The target is an RNA-binding protein from an Actinomycetes bacterium, possibly a single domain of it.

Target sequence: MDEWRTYSVSLVSLDSPGEVDEFYKYRGDHLPEEGEIIDVVRFLRGRRIRARVTRVDANYKPQIAATQID

Starting antibody Fv, with heavy chain (HC) and light chain (LC) each numbered sequentially: VH: QVQLVQSGAEVKKPGSSVKVSCKASGGIFSDYDFSWVRQAPGQGLEWMGGIDVMFDKANYAQKFQGRVTITADESTSTAYMELSSLRSEDTAVYYCARKWPDGDDSFEDYAWGKVIWGQGTTVTVSS VL: QSALTQPASVSASPGQSITISCTGTSSDDLDYDYVSWYQQHPGKAPKLLIFDVSKRPSGVSHRFSGSKSGNTASLTISGLQAEDEADYYCASVTDSDNLVFGTGTKVTVL

In silico complex, binder last:
Amino acid sequence: MDEWRTYSVSLVSLDSPGEVDEFYKYRGDHLPEEGEIIDVVRFLRGRRIRARVTRVDANYKPQIAATQID
Amino acid sequence: QVQLVQSGAEVKKPGSSVKVSCKASGGIFSDYDFSWVRQAPGQGLEWMGGIDVMFDKANYAQKFQGRVTITADESTSTAYMELSSLRSEDTAVYYCARKWPDGDDSFEDYAWGKVIWGQGTTVTVSS
Amino acid sequence: QSALTQPASVSASPGQSITISCTGTSSDDLDYDYVSWYQQHPGKAPKLLIFDVSKRPSGVSHRFSGSKSGNTASLTISGLQAEDEADYYCASVTDSDNLVFGTGTKVTVL
Repeated sequence: MDEWRTYSVSLVSLDSPGEVDEFYKYRGDHLPEEGEIIDVVRFLRGRRIRARVTRVDANYKPQIAATQID
Repeated sequence: QVQLVQSGAEVKKPGSSVKVSCKASGGIFSDYDFSWVRQAPGQGLEWMGGIDVMFDKANYAQKFQGRVTITADESTSTAYMELSSLRSEDTAVYYCARKWPDGDDSFEDYAWGKVIWGQGTTVTVSS
Repeated sequence: QSALTQPASVSASPGQSITISCTGTSSDDLDYDYVSWYQQHPGKAPKLLIFDVSKRPSGVSHRFSGSKSGNTASLTISGLQAEDEADYYCASVTDSDNLVFGTGTKVTVL
């Protein structure tokens, strides 16, 4: 039994390294690990952004912090 | 199957308000991105605003800023759109639409290509 | 206001191909990597045909294809059929997370 869930993501983009955008989401059947590369999407958009996970905490919102890698 | 069921047709006087409901069945409600789109008779589609339920964050088209309020109630799995200070040009069919997966599809398939529309709610504003 | 501009109408005979343009402006804040297309038959809710410029949801005919160049997106319907007679709308997303629909195109099958 695998249930895919949507997890909240804060993203630091390559273009704005001092800014955090907390309107991103990741969908998977479990929380990723730090250092893992994931695809994230922004509200209303389907284009995926590749990012490296820098923090994971299921009890914090956003649950995942990540940095765009390309 | 996932469905969006909207509240029934309304006839309103100018200056009043209308609140349209959109009840979602199936899936996890907090995964949903809801949009409200209207269409006046013989006219095109017009986005009014939307809400990201996970973040409880609404966004509104500039044209409707100050007159529209979009909310979501997780306990009833229902999104709402309230439009105030109604005018005759607000006569339209009002749609809710949902974009986001319902839990059993891969991220790629559901995040990109599934939009479910409600049946529409006709609001008529006349004196 | 500023909306994505589409031709008001396009017509062709069965079996032909048509292309519908969807053009923004150089000063808009739309994301042209993120364009969707919707089909709407009279009295019905819209149906998603194309997302992310050129991707097709499952169940949508391969006769529908999308592309873009600059600030113009295009929907092509090949092998035109009678049931393709409908209104077609493009849409894109602003930097402020607003969805913007195009002006709409009525397709008539002759």

None of these binders has been made or tested, so every structure and binding effect below is a prediction.

## Round 1

Q: What does HC D52M, in CDR-H2, do to the starting design?

A: It is predicted to be tolerated. The aspartate forms a salt bridge with target K25 and lies against target F23 and F43. Methionine gives up the charge pair but keeps both aromatic contacts, while HC D31 gains a backbone hydrogen bond to target K25. This salt bridge appears dispensable here. The starting sequence remains the working design, the best so far, on which the next round builds.

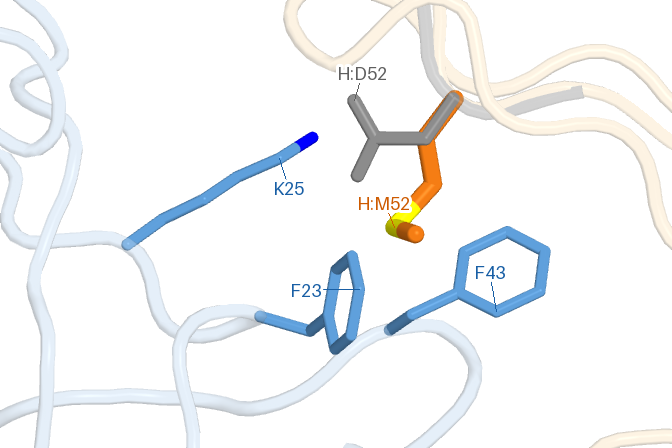
HC D52M is shown with target F23, K25 and F43, the old side chain in gray, the new one in orange and target residues in blue. Each close-up shows one of several predicted models, with close polar atoms joined by dashes; the text counts only contacts that most of the models share.

## Round 2

Q: How does HC D33T + G103E + F107P fare?

A: The combination is predicted to be tolerated, and the working design stands. In CDR-H1, T33 trades the aspartate's salt bridge to target K25 and contact with F43 for a contact with L44. In CDR-H3, E103 loses the glycine's backbone hydrogen bond to target R27. F107 rests on target Y26, R27, V41 and R48, whereas proline meets W4 and R27. New contacts from HC K57 to target F43 and HC Y110 to target R27 may offset the losses.

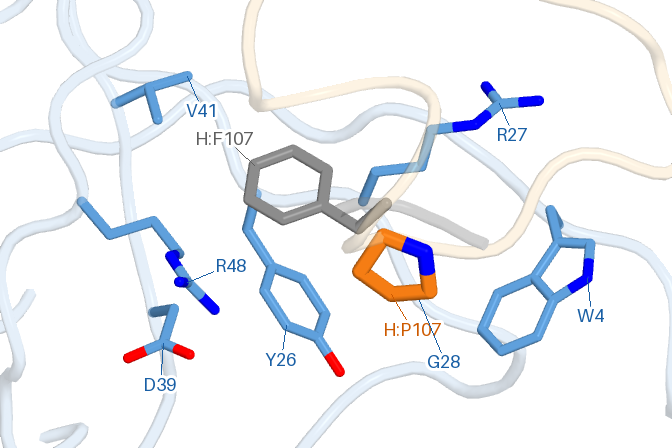
HC F107P is shown among target residues including W4, Y26, R27, V41 and R48.

## Round 3

Q: What follows from LC D52H, in CDR-L2?

A: The predicted effect is neutral. Neither aspartate nor histidine holds a lasting contact with the target, which probably explains the indifference. LC D95 gains a salt bridge to target R45, but the substitution is not kept.

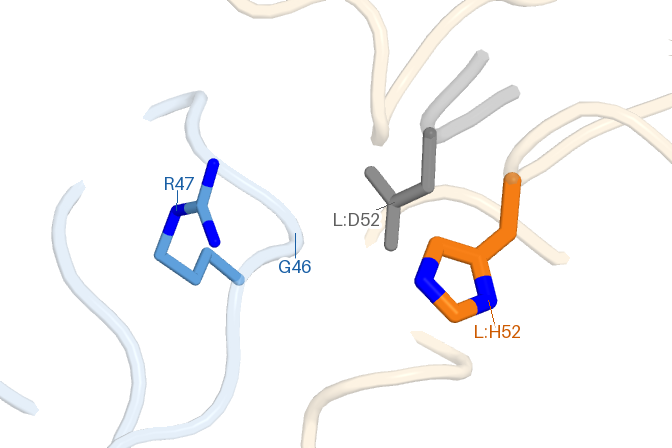
LC D52H is shown with target G46 and R47.

## Round 4

Q: What happens with HC F55I, in CDR-H2?

A: Isoleucine is predicted to be tolerated and is not adopted. The phenylalanine ring covers target S8, F23 and K25, while the smaller branched side chain meets E22 and P62 instead. HC D52 and M54 lose touch with target F43 and T6, respectively, but HC D31 gains a salt bridge to target R5. An aromatic ring seems optional at this stage.

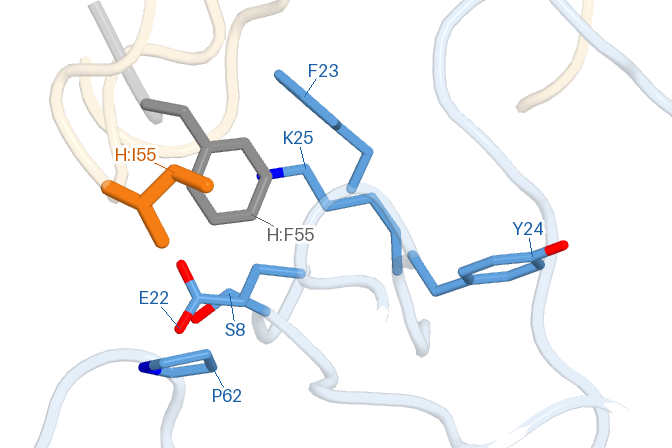
HC F55I is shown with target S8, E22, F23, K25 and P62.

## Round 5

Q: How does the design respond to HC D104Y, in CDR-H3?

A: Predicted binding is essentially unchanged. The aspartate only grazes target R27, and tyrosine finds an aromatic partner in target W4. However, HC F107 leaves target R27 and V41, and HC E108 loses its salt bridge to target R48. The gain and losses may cancel, and D104 stays.

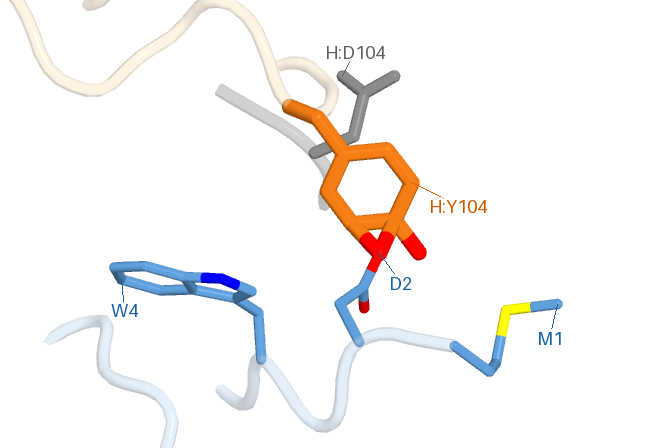
HC D104Y is shown with target M1, D2 and W4, the old binder overlaid on the new pose.

## Round 6

Q: What comes of HC F55G + D102R together with LC D52S?

A: This set is predicted to be damaging and is dropped. The variant has no reliable modelled placement, so only the old contacts offer clues. Glycine removes the HC side chain covering target S8, F23 and K25, and HC D102R puts a positive charge where the aspartate brushes target R27. LC D52 has no stable contact to lose. Lost packing and repulsion are both plausible, but neither is isolated.

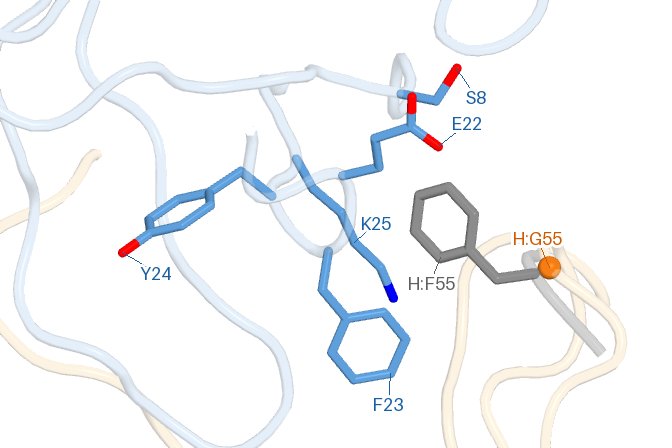
HC F55G is shown with target S8, F23 and K25, the variant overlaid on the earlier design's pose.

## Round 7

Q: What is the effect of HC D33T + D52P + F55Y?

A: The prediction is that it is damaging, again with no dependable pose, and the working design is unchanged. Both aspartates that pair with target K25 disappear at once, and the ring beside that lysine gains a hydroxyl. Rounds 1 and 2 each remove one of these acids without predicted harm, so losing both may be too much. Proline could also distort CDR-H2.

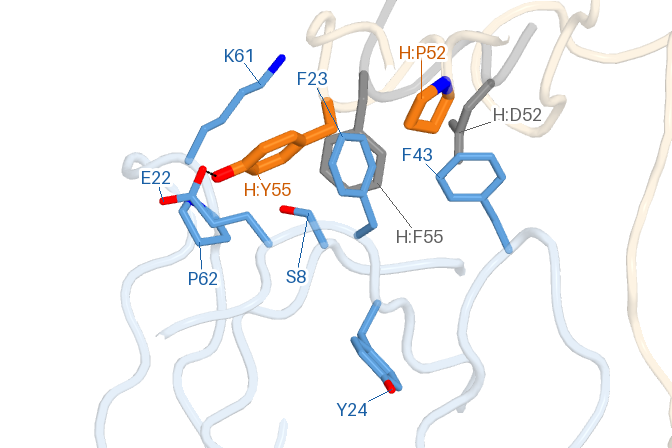
HC F55Y and D52P are shown with target residues including S8, F23, Y24 and F43.

## Round 8

Q: How does HC M54S + P101Y with LC T94W turn out?

A: These substitutions are predicted to be damaging and are discarded. In the working design, HC M54 lies along target T6 and S8, HC P101 meets target R27, and LC T94 makes a backbone hydrogen bond to target R45. Serine offers less packing surface, and the two aromatics may crowd the CDR3 loops. With the variant's position uncertain, the cause remains open.

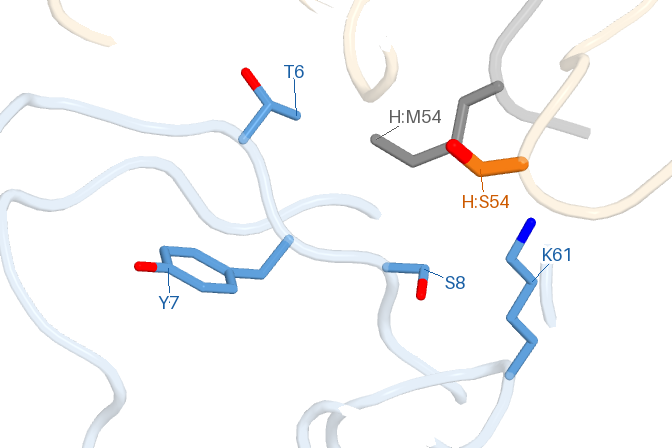
HC M54S is shown with target T6, Y7, S8 and K61.

## Round 9

Q: What does HC A111T, in CDR-H3, bring?

A: Threonine is predicted to be advantageous and enters the working design. The contacts do not explain why: alanine just reaches target G46, and threonine has no consistent partner. LC D33 gains a contact with target R47, while HC F107 leaves target R27 and V41 and LC Y34 leaves target G46. The branched side chain may act indirectly by reshaping the loop.

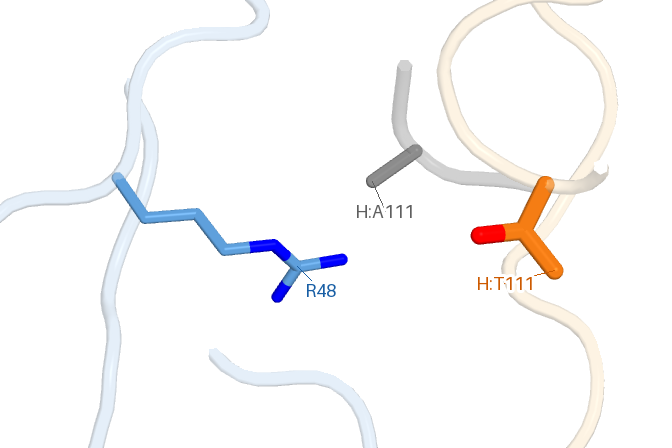
HC A111T is shown with target R48, the old binder overlaid on the new pose.

## Round 10

Q: What does HC D52E do to the working design?

A: It is predicted to be tolerated and is not retained. The longer acid keeps the contact with target F43 but loses the salt bridge to K25. LC D31 also loses its salt bridge to target R45. As in round 1, position 52 can apparently spare its charge pair.

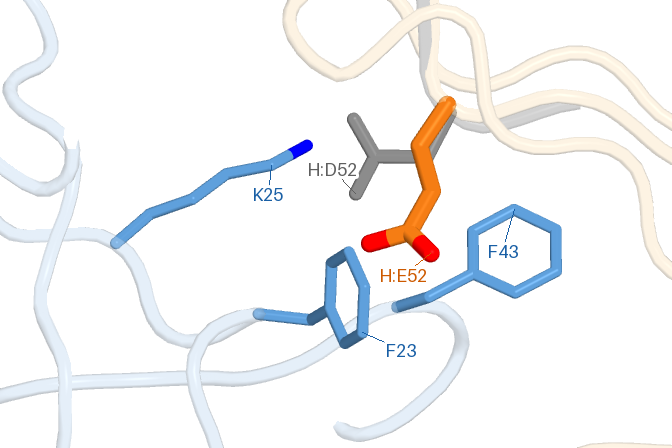
HC D52E is shown with target F23, K25 and F43.

## Round 11

Q: What results from HC F55Y?

A: No appreciable change in binding is predicted, so F55 stays. Tyrosine keeps the ring's contacts with target S8, F23 and K25 and adds hydrogen bonds to the backbone of V9 and Y24. It gives up those with target E22 and K61, and HC M54 loses a backbone hydrogen bond to that K61. The hydroxyl finds partners, but perhaps only repays those losses and the cost of shedding water.

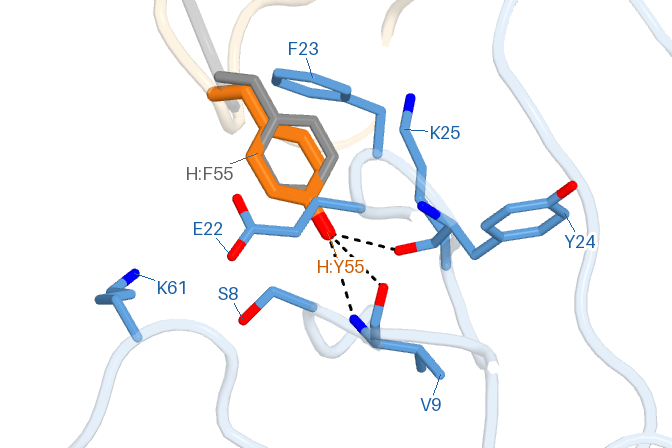
HC F55Y is shown with target residues including S8, V9, F23, Y24 and K25.

## Round 12

Q: Where does HC D31Y + K99V + E108Y leave the design?

A: The trio is predicted to be tolerated and is not carried forward. In CDR-H1, Y31 exchanges a salt bridge with target R27 for packing against R5 and T6. In CDR-H3, V99 cannot make the lysine's hydrogen bonds to the backbone of target L44 and R45, and Y108 loses a marginal contact with R48. The new ring at 31 may compensate, though the individual effects cannot be separated.

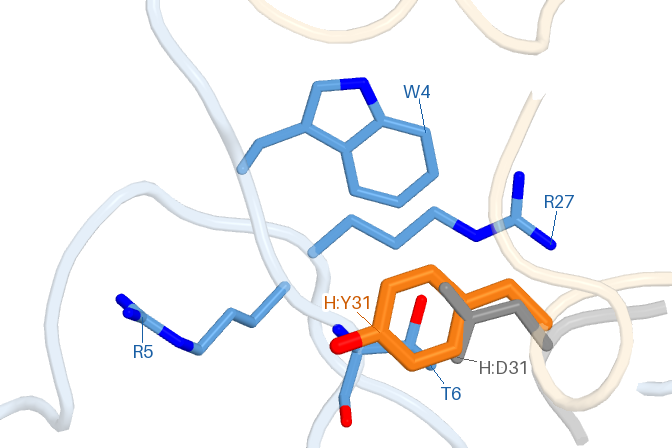
HC D31Y is shown with target W4, R5, T6 and R27.

## Round 13

Q: What is the outcome of HC E108D?

A: The shorter acid is predicted to be tolerated, and the working design keeps E108. Glutamate skims target R48, while aspartate has no regular partner. Elsewhere, HC G103 gains a backbone hydrogen bond to target R27 and HC S106 meets target W4, but LC D31 loses its salt bridge to target R45. These shifts appear to balance.

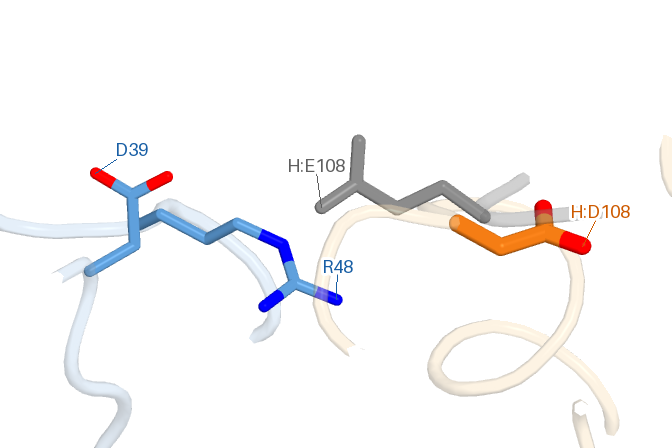
HC E108D is shown with target D39 and R48.

## Round 14

Q: How does HC D52E + F55Y with LC Y34H perform?

A: Together they are predicted to be advantageous, and all three join the working design. HC E52 now both pairs with target K25 and lies against it, while keeping F43. HC Y55 again hydrogen bonds to the backbone of target V9 and Y24. In CDR-L1, histidine meets target G46 and R47, whereas tyrosine contacts L44 and R45. HC D31 also gains a salt bridge to target R5 and a hydrogen bond to the T6 backbone. Each HC substitution is neutral alone and LC Y34H is never tried alone, so the benefit could come from the histidine or from cooperation.

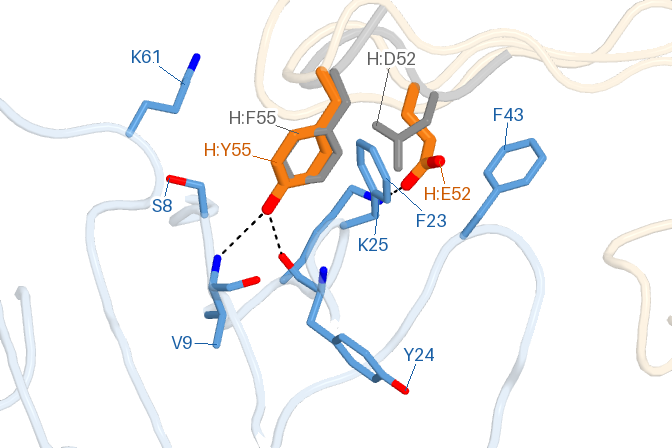
HC F55Y and D52E are shown with target residues including V9, F23, Y24, K25 and F43.

## Round 15

Q: What happens with HC D33V + F107Y plus LC V93I?

A: The set is predicted to be severely damaging and is rejected. HC V33 loses the salt bridge to target K25 and the contact with F43. HC Y107, replacing a largely disengaged phenylalanine, hydrogen bonds to the backbone of target K25, R27 and D39, and LC position 93 moves from target L44 to R45. The whole pose shifts, separating HC D31 from target R5 and HC W47 from target L44. A well-connected new residue need not mean a better interface.

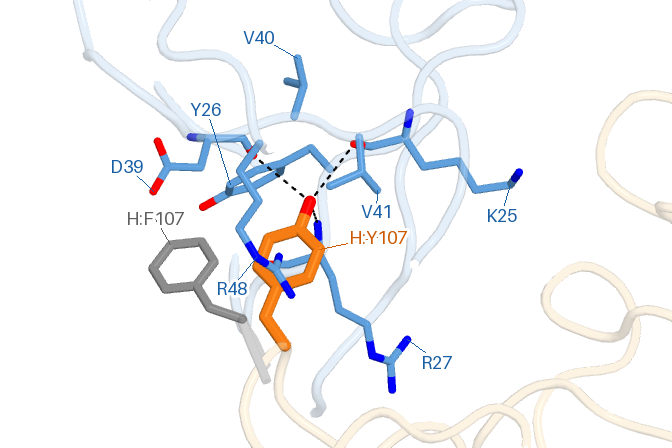
HC F107Y is shown with target residues including K25, Y26, R27, D39 and R48.

## Round 16

Q: What follows from HC D33I with LC H34M + L99V?

A: Heavily damaging is the prediction, so the working design stands. HC I33 touches target F43 and L44 but cannot pair with K25. LC M34 reaches target L44, R45 and G46 while losing R47, and LC position 99 stays on the fringe of target L44. HC D31 again loses its salt bridge to target R5. As in round 15, a hydrophobic residue replaces D33, which casts suspicion on that change without isolating it.

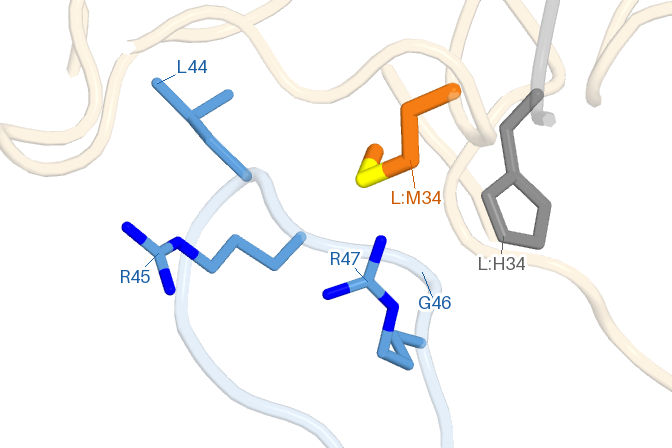
LC H34M is shown with target L44, R45, G46 and R47.

## Round 17

Q: What does HC S35M, at the end of CDR-H1, do?

A: Methionine is predicted to be tolerated and is not kept. Like serine, it makes only glancing contact with target L44, so its extra length seems to add little. HC D104 gains a contact with target W4 and LC H34 a hydrogen bond to the backbone of target R47, with no net predicted benefit.

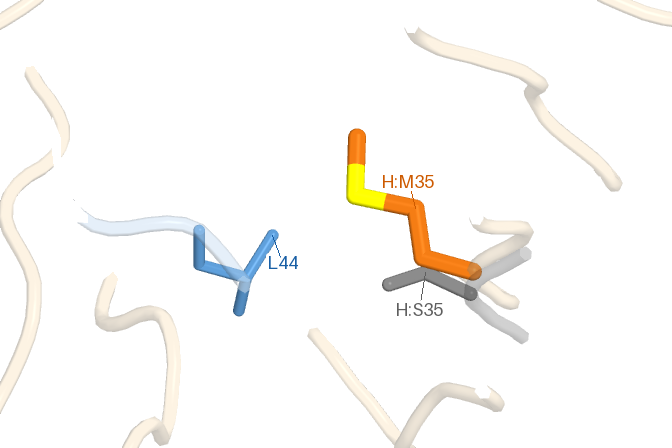
HC S35M is shown with target L44.

## Round 18

Q: How does HC E108D fare in the present working design?

A: Here it is predicted to be advantageous, and it is kept. Glutamate has no firm contact, aspartate just brushes target R48, and HC W100 gains a contact with target R27. These small changes do not fully explain the result. The same substitution is neutral in round 13, so its value may depend on the changes from round 14.

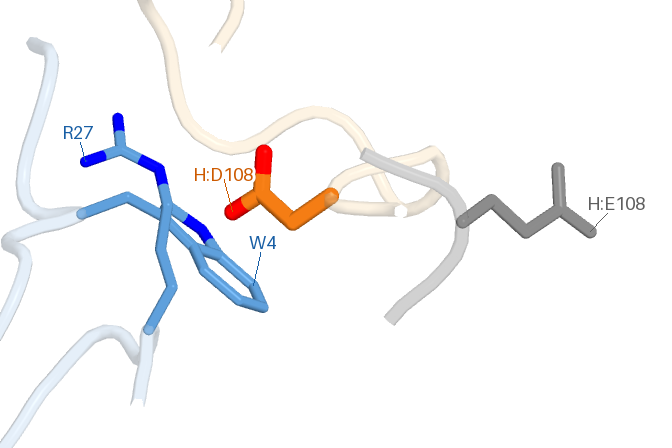
HC E108D is shown with target W4 and R27, the old binder overlaid on the new pose.

## What the target wants

The best design carries HC D52E + F55Y + E108D + A111T and LC Y34H. It is predicted to be strongly advantageous relative to the start, although its modelled interface is only moderately certain.

Final sequence: VH: QVQLVQSGAEVKKPGSSVKVSCKASGGIFSDYDFSWVRQAPGQGLEWMGGIEVMYDKANYAQKFQGRVTITADESTSTAYMELSSLRSEDTAVYYCARKWPDGDDSFDDYTWGKVIWGQGTTVTVSS VL: QSALTQPASVSASPGQSITISCTGTSSDDLDYDHVSWYQQHPGKAPKLLIFDVSKRPSGVSHRFSGSKSGNTASLTISGLQAEDEADYYCASVTDSDNLVFGTGTKVTVL

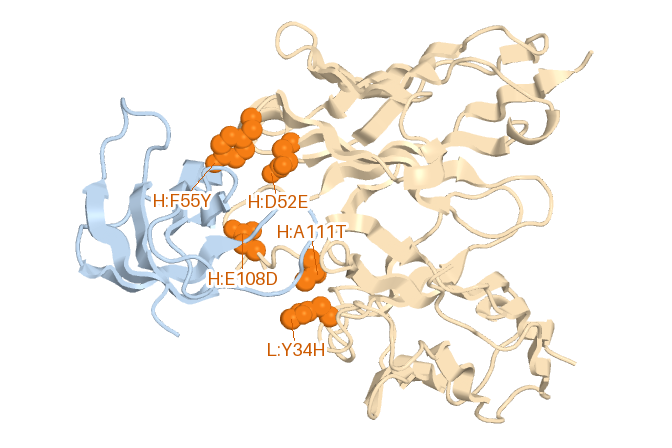
The final complex is shown with the target in pale blue, the binder in pale orange and the side chains that differ from the start as orange spheres.

The predictions favor acidic side chains facing this basic surface. HC D33 and E52 pair with target K25, HC D31 with target R5 and R27, HC D109 with target R48, and LC D97 with target R42 and R45. Several such pairs can be spared individually, so the overall pattern probably matters more than any one.

Between the charges, the models favor hydrophobic and aromatic packing. HC M54 follows the target strand from T6 to S8, and HC Y55 covers target S8, F23 and K25 while bonding to the backbone. HC W100 meets target R27 and V41, and HC W47, HC W112 and LC V93 surround target L44. Histidine at LC 34 sits against target G46 and R47. Threonine at HC 111 and, in the final context, aspartate at HC 108 are favored despite little direct contact.

The predictions caution against combinations that remove both acids beside target K25, put valine or isoleucine at HC 33, or cut HC 54 to serine or HC 55 to glycine. Each warning comes from several substitutions made together, so it identifies a risk without proving a cause.